Reshaping a minibinder for a phage integrase domain

A tyrosine on a loop, just past the end of a helix, is the landmark of this site on the N-terminal SAM-like domain of a phage integrase from Haloferacales. The binder is a helical protein of 63 residues.

Target sequence: MTRPKGTKPEEFSGVYQSYSDIPVRYRLETYADSYQNKETWNDYCSEVLFAKFDSNHIRDTAKKAGKSWLAHMDARGRHHALATPLDVDTWSQELMNGNRNRRTCYEQYFVRIYQFYDYLKQSYQHPHLYNPCLIAAINYETTRYLWDYRVDVRPEVRPRE

Starting binder: DIEKEIDKILKEAAKYYKKQNNDIPKAVKYMRKRMRKQGYDEKIIRELLEAILKALEELEEKQ

Predicted complex (target, then binder):
């Protein structure tokens, strides 16, 4: 582990530590009109994940996480690229309630969506200034529990966000 | 000198911000691409982008 133990997710998020810290004009949900009908998750998969894929396993787990996330966000009435931190924590709670252990929830689901938002934060084609998964990990117990799995794991599996 | 380099980066970010009609997301993303092309480490890029975002928000508030 190249970072000190006890490093909080707050140290990874940058300037915005809570939803209330985010100026309204940069909150992701304000971009709803420009995201109408965008296949943002599918574009991410084809441009990033499949460009780096070496296995059908990666494709299958990405489909599983993506299906879960898109269904969740559809149920909440919000585009899957424009989640609030609460949308993320509600999803984290649903994952943990689905008879899944912490490792499965993190490795097969949470990390996929976390990386998706990190990509959007880096992309010129998207206005994302924050990762809602990270803000959720700062402010909500369940998402924090999933986040802490990554820092509890051996350093060679360190996140790149 | 590191402080001079940071100041140069912040001034460049402010220039681009103004050229893009005071668009903070575009300025932040432009600076990320530029620092990656210059070979900066990703941890350093993250820290510089946080400083850039803070500086641009302060500049926006003074207007």
């Amino acid at each position: 582990m190249t970072r000190p133990k006890g490093t909080k997710p707050e140290e990874f998020s940058g300037v915005y530590q809570s939803y209330s810290d985010i100026p309204v004009r940069y909150r992701l949900e304000t971009y709803a009109d420009s995201y109408q009908n965008k296949e943002t998750w599918n574009d991410y998969c084809s441009e990033v994940l499949f460009a780096k894929f070496d296995s059908n396993h990666i494709r299958d787990t990405a489909k599983k996480a993506g299906k879960s996330w898109l269904a969740h966000m559809d149920a909440r009435g919000r585009h899957h690229a424009l989640a609030t931190p609460l949308d993320v924590d509600t999803w984290s709670q649903e994952l943990m309630n689905g008879n899944r252990n912490r490792r499965t929830c993190y490795e097969q689901y949470f990390v996929r969506i976390y990386q998706f938002y990190d990509y959007l934060k880096q992309s010129y084609q998207h206005p994302h200034l924050y990762n809602p998964c990270l803000i959720a990990a700062i402010n909500y117990e369940t998402t924090r529990y999933l986040w802490d799995y990554r820092v509890d794991v051996r350093p060679e599996v360190r996140p790149r966000e | 000198d590191i402080e001079k380099e940071i100041d140069k980066i912040l001034k460049e970010a402010a220039k681009y911000y103004k050229k893009q009609n005071n668009d903070i997301p575009k300025a932040v993303k432009y600076m990320r691409k530029r620092m990656r092309k210059q070979g900066y480490d990703e941890k350093i890029i993250r820290e510089l982008l946080e400083a850039i975002l803070k500086a641009l928000e302060e500049l926006e508030e003074k207007q």

All structures and effects described here come from computation, not from experiment. Each round makes one or more replacements in the baseline, the best binder so far.

Q: Round 1 tries I24W/E57M. Binder I24 rests on target Y26, and E57 grazes target Y16 and P23. How does the pair change binding?

A: It erodes predicted binding, and the baseline stays. The variant has no reliable placement on the target, so contacts cannot explain the loss or assign it to either replacement.

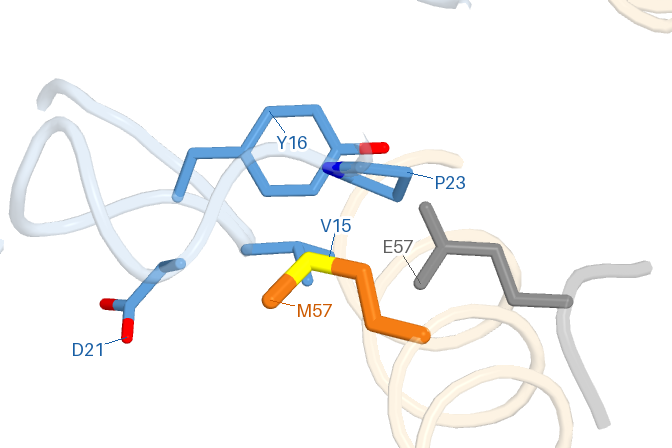
E57M is overlaid on the earlier pose near target V15, Y16, D21 and P23, with the old side chain gray, the new one orange and target residues blue. The close-ups each come from a single predicted structure, whose polar contacts are dashed; only those that persist from model to model count as bonds in the text.

Q: Binder P25 sits against target Y26, P127 and L129. Is the binder weaker or stronger with P25L?

A: Much stronger, by prediction, and P25L enters the baseline. Leucine meets the same residues and probably fills this hydrophobic patch better. Elsewhere, binder L53 gains contact with target Y26 and binder E57 hydrogen-bonds to it. Binder I24, R36 and L53 lose their links to target Y26, Q122 and Y16, respectively.

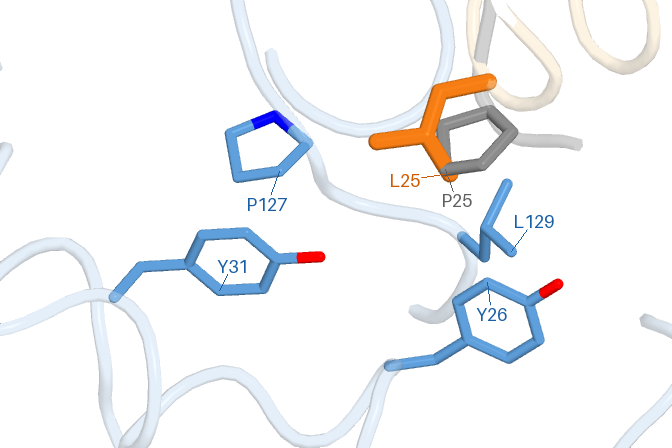
P25L is shown with target Y26, Y31, P127 and L129.

Q: Binder K26 only brushes target Y124, the loop tyrosine. How would binding shift with K26M?

A: It would likely weaken sharply, so K26 stays. Methionine lies against Y124 and the binder's links to target Q122 and Y16 return, but binder L53 and E57 let go of target Y26. A small local gain may come at the cost of a better overall seating.

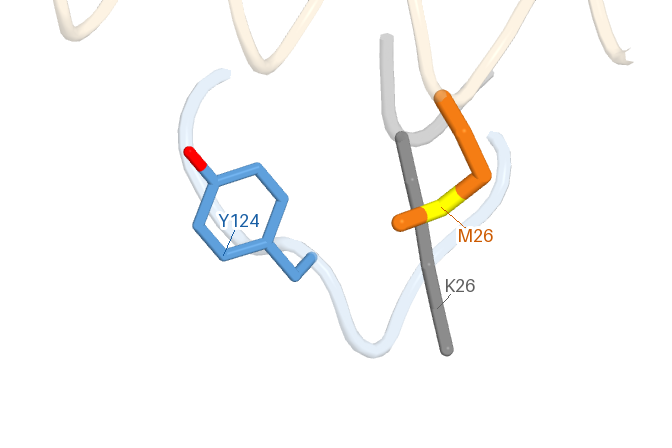
K26M appears beside target Y124.

Q: Round 4 makes L25E, where the leucine covers target Y26, P127 and L129. What does that do to binding?

A: It lowers modelled binding, and leucine remains. Glutamate keeps those contacts and adds a hydrogen bond to target Y31, which probably fails to repay the cost of putting a charge in a hydrophobic patch.

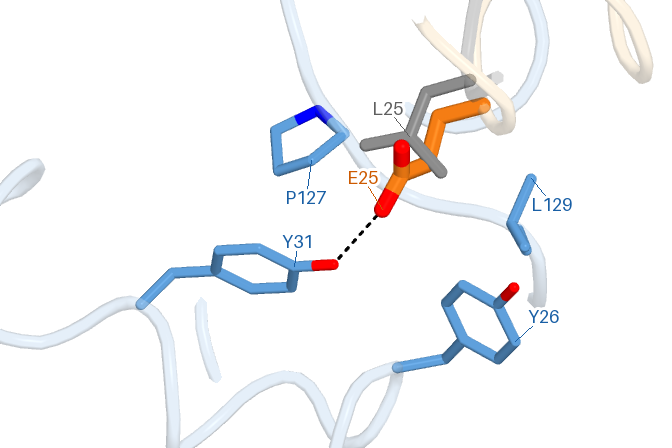
L25E is drawn among target Y26, Y31, P127 and L129.

Q: Binder K26 skims target Y124, while R46 lies over target G14 and V15. Weaker or stronger with K26L/R46Q?

A: Far weaker in the prediction, with no dependable pose, and the pair is dropped. The earlier K26M result makes the lost lysine a suspect, but R46Q may also contribute.

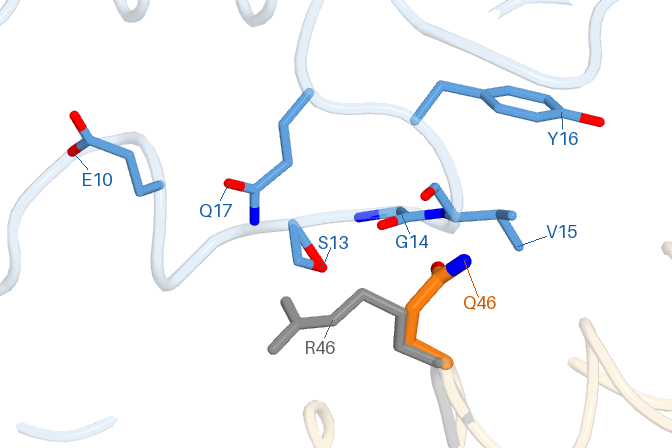
R46Q is overlaid on the earlier pose near target E10, G14, V15 and Y16.

Q: Binder Y16 lightly meets target Y124, and binder K33 grazes target Q122 and Y124. How would binding respond to Y16A/K33H?

A: It is expected to fall steeply, so the baseline holds. Alanine has no lasting target contact, and histidine brushes only Y124. Such faint contacts hardly explain so large a loss.

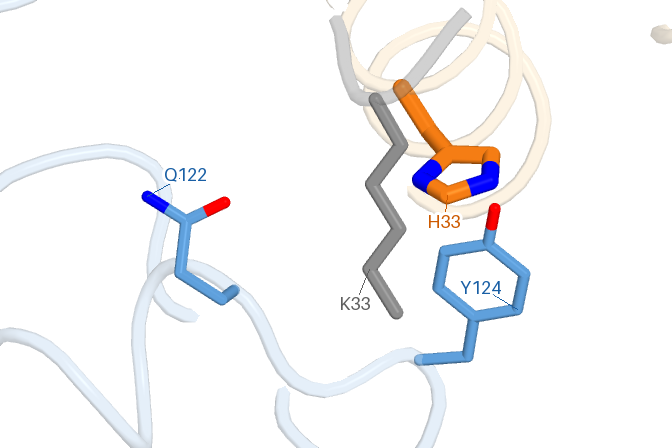
K33H is shown with target Q122 and Y124.

Q: Round 7 brings K29Q/R46F. Binder K29 hydrogen-bonds to the backbone of target L120, K121, S123, H126 and H128 and leans on Y124; binder R46 covers target G14 and V15. How does binding change?

A: Predicted binding erodes badly, no trustworthy pose emerges, and neither replacement is kept. Lysine's charged tip suits the backbone oxygens exposed at a helix end, and neutral glutamine is probably a poor substitute, though this pair cannot isolate the effect.

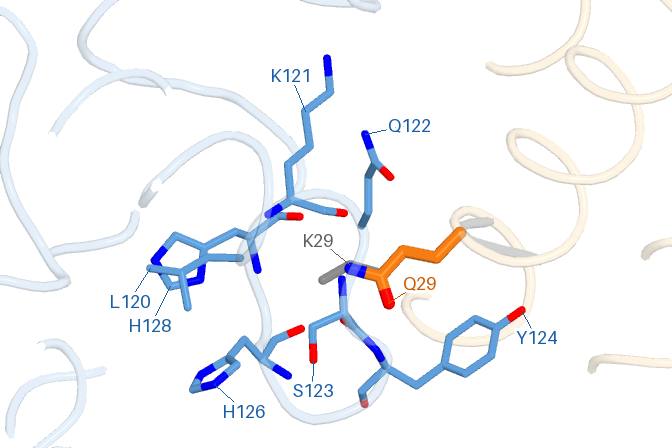
K29Q is overlaid on the earlier pose beside target L120, K121, S123, Y124, H126 and H128.

Q: Binder I2 has no stable target contact, and R36 sits near the like charge of target R3. Is binding weaker or stronger with I2F/R36I?

A: Neither: the prediction is about the same, and the baseline is unchanged. Neither new side chain holds on to the target, and removing the possible charge repulsion brings no evident benefit in this pair.

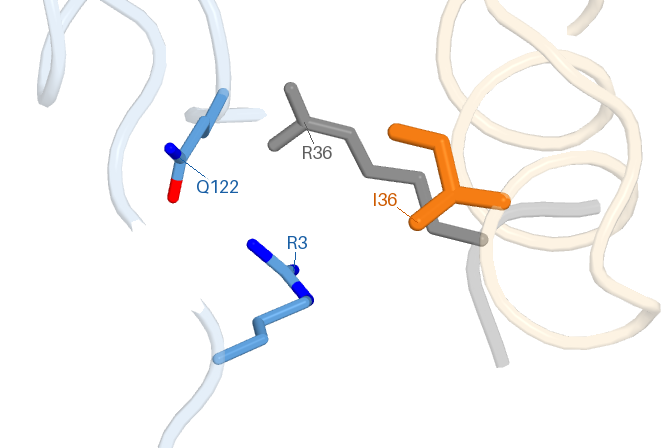
R36I appears with target R3 and Q122.

Q: Binder Y30 just reaches target Y124. How would binding shift if the binder took on Y30W?

A: It is predicted to weaken greatly, and the replacement is discarded. Tryptophan does settle against Y124, so the contacts do not explain the loss. Its larger ring may be hard to accommodate.

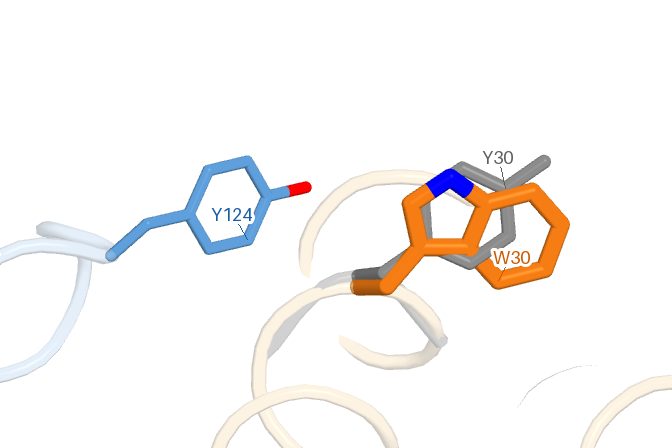
Y30W is drawn next to target Y124.

Q: Binder E60 forms a salt bridge with target R25. What does E60A do to binding?

A: It cuts computed binding severely, so E60 stays. No convincing pose remains. Alanine cannot pair with arginine, which suggests that the salt bridge helps anchor this end of the binder's third helix.

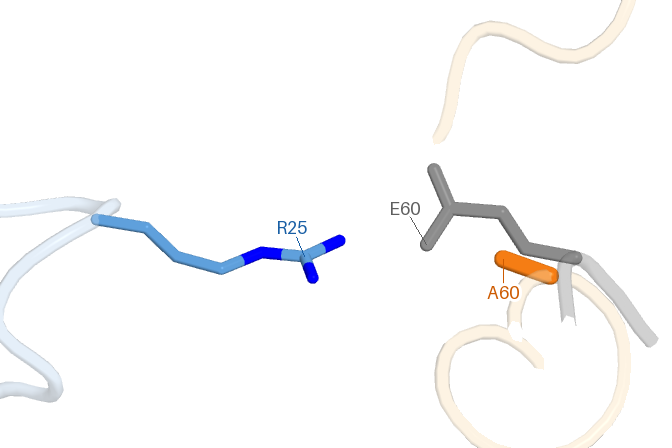
E60A is shown with target R25.

Q: Round 11 tries Y16R/L53V. Binder Y16 grazes target Y124, and L53 rests on target V15 and Y26. Weaker or stronger?

A: Much weaker, as modelled, with no reliable placement, and the baseline stands. Valine may be too short to span V15 and Y26, but the replacement of binder Y16 could equally be responsible.

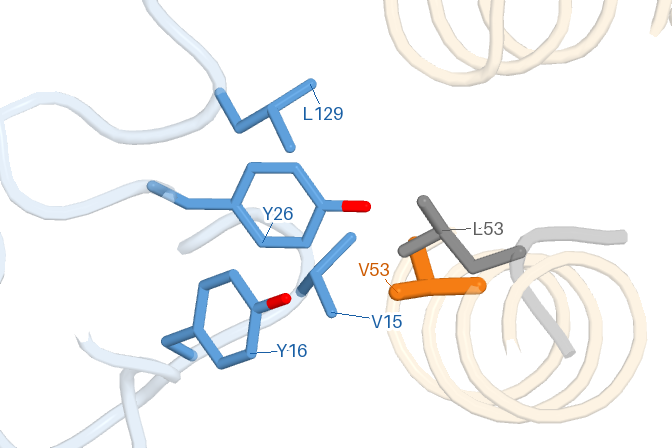
L53V is drawn among target V15, Y16, Y26 and L129.

Q: Binder K29 bonds to the target backbone around Y124 and leans on that tyrosine. Where would K29S take binding?

A: Far down, the prediction says, and the lysine is retained. The variant finds no settled pose. This replacement isolates position 29: serine probably lacks both the reach and the charge to engage the loop's backbone.

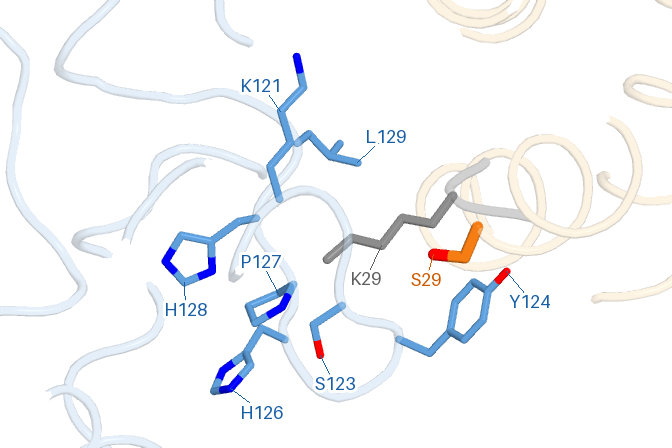
K29S appears with target K121, S123, Y124, H126 and H128.

Q: Binder Y30 brushes target Y124, and E50 brushes target V15. How does Y30F/E50K change binding?

A: It boosts predicted binding, and both replacements join P25L in the baseline. F30 now rests against target Y124, and K50 against target V15. Phenylalanine may sit closer without a hydroxyl, and lysine's long hydrocarbon stem may suit valine, but their contributions cannot be separated.

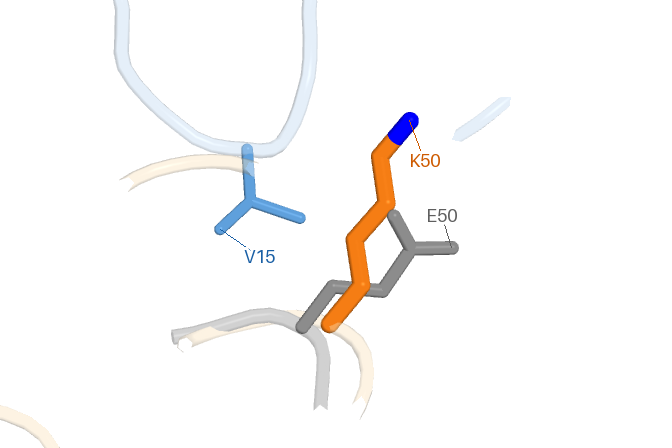
E50K is shown beside target V15.

Q: Round 14 makes K26M/K29E. Binder K26 skims target Y124, while K29 contacts that ring and bonds to the surrounding backbone. Is the result weaker or stronger?

A: Far weaker by computation, without a credible pose, so both lysines stay. K26M already fared poorly alone, and glutamate at 29 would probably be repelled by the backbone oxygens that attract lysine.

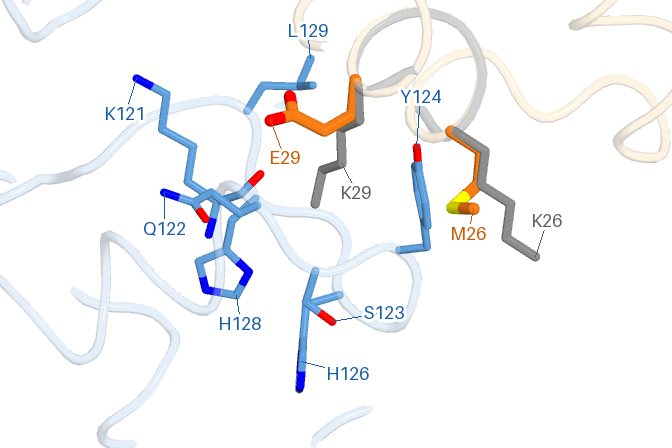
K26M/K29E is overlaid on the earlier pose near target K121, S123, Y124, H126 and H128.

Q: Binder E42 makes no lasting target contact, and L53 lies on target V15 and Y26. How would binding shift with E42P/L53I?

A: It is predicted to strengthen, and both replacements are carried forward. P42 grazes target E11, while I53 keeps the leucine's partners. The contacts change too little to explain the gain. Proline may steady the start of the third helix, or isoleucine may fit more snugly.

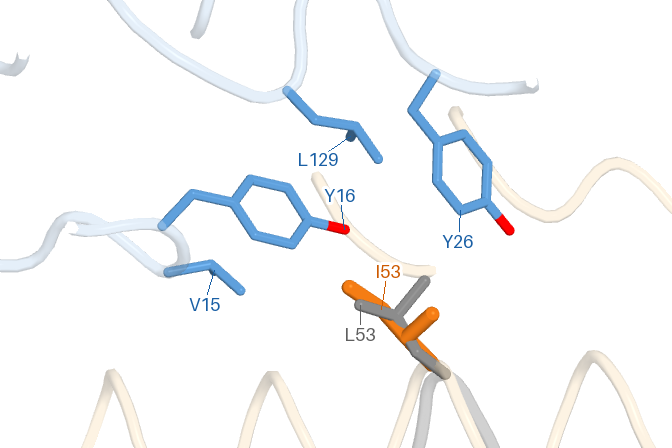
L53I appears among target V15, Y16, Y26 and L129.

Q: Binder K29 bonds to the target loop's backbone and touches target K121 and Y124; binder R32 lies near the like charge of K121. What does K29E/R32L do to binding?

A: It erodes modelled binding heavily and leaves the pose uncertain, so the baseline holds. Any relief from removing R32 is probably outweighed by reversing the charge at 29, in line with every other loss of that lysine.

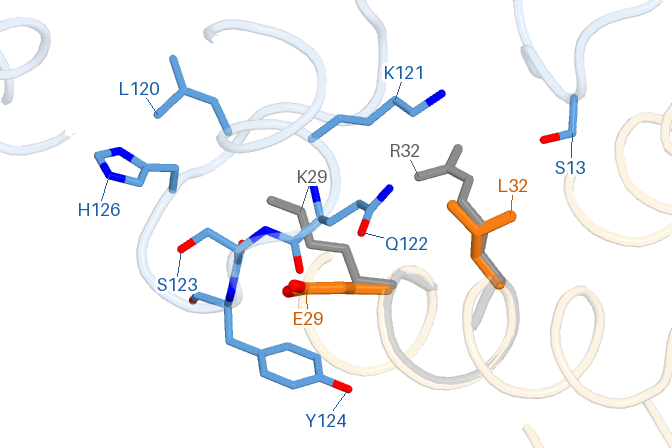
K29E/R32L is overlaid on the earlier pose near target L120, K121, Q122, S123, Y124 and H126.

Q: Binder L25 nestles against target Y26, P127 and L129. Weaker or stronger with L25K?

A: Much weaker in the prediction, with no dependable placement, and leucine stays. Both charges have now done worse than leucine here, which suggests that the patch prefers a nonpolar partner.

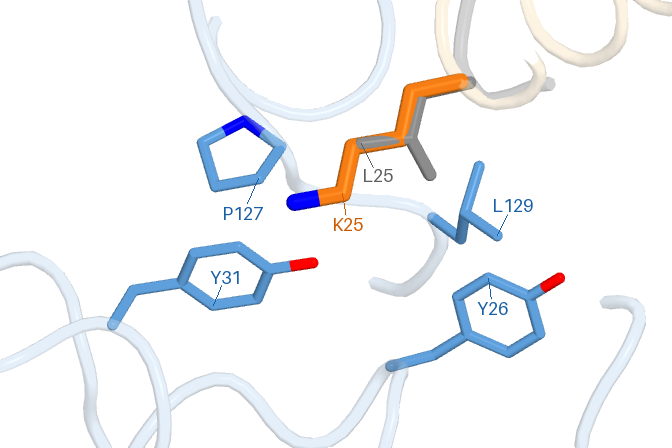
L25K is overlaid on the earlier pose with target Y26, Y31, P127 and L129.

The best design overall carries P25L/Y30F/E42P/E50K/L53I. It is predicted to bind far better than the start, and its interface is modelled with confidence.

Final binder: DIEKEIDKILKEAAKYYKKQNNDILKAVKFMRKRMRKQGYDPKIIRELLKAIIKALEELEEKQ

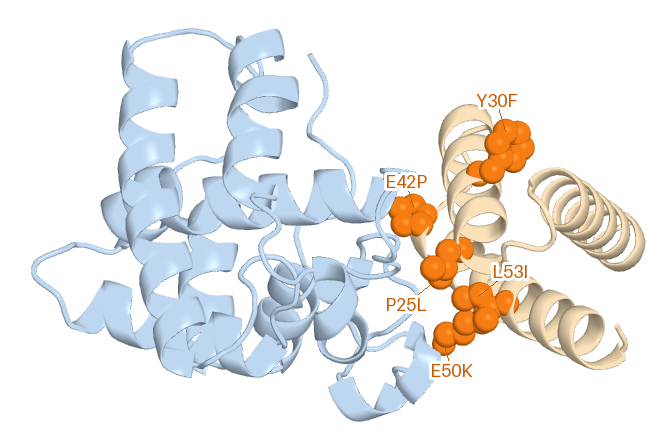
The whole final complex shows the target in pale blue and the binder in pale orange, with side chains that differ from the start as orange spheres.

Q: What does this target want from a binder?

A: On the binder's second helix, the predictions favor lysine at 29 to bond with the target backbone around Y124, and nonpolar leucine at 25 against target Y26, P127 and L129. Binder V28 adds contact with target L129, K26 and F30 flank target Y124, and K33 bonds to the backbone of target Q122.

On the third helix, they favor an acid at 60 to pair with target R25, and a branched hydrophobic residue such as isoleucine at 53 across target V15 and Y26. Binder E57 hydrogen-bonds to target Y26, while binder R46, L49 and K50 cover target V15. F30 with K50, and P42 with I53, are supported only as pairs.

The predictions argue against replacing binder K29, putting a charge at 25, removing the acid at 60, or using methionine at 26 or tryptophan at 30. An added contact does not by itself improve predicted binding, as L25E, K26M and Y30W each show.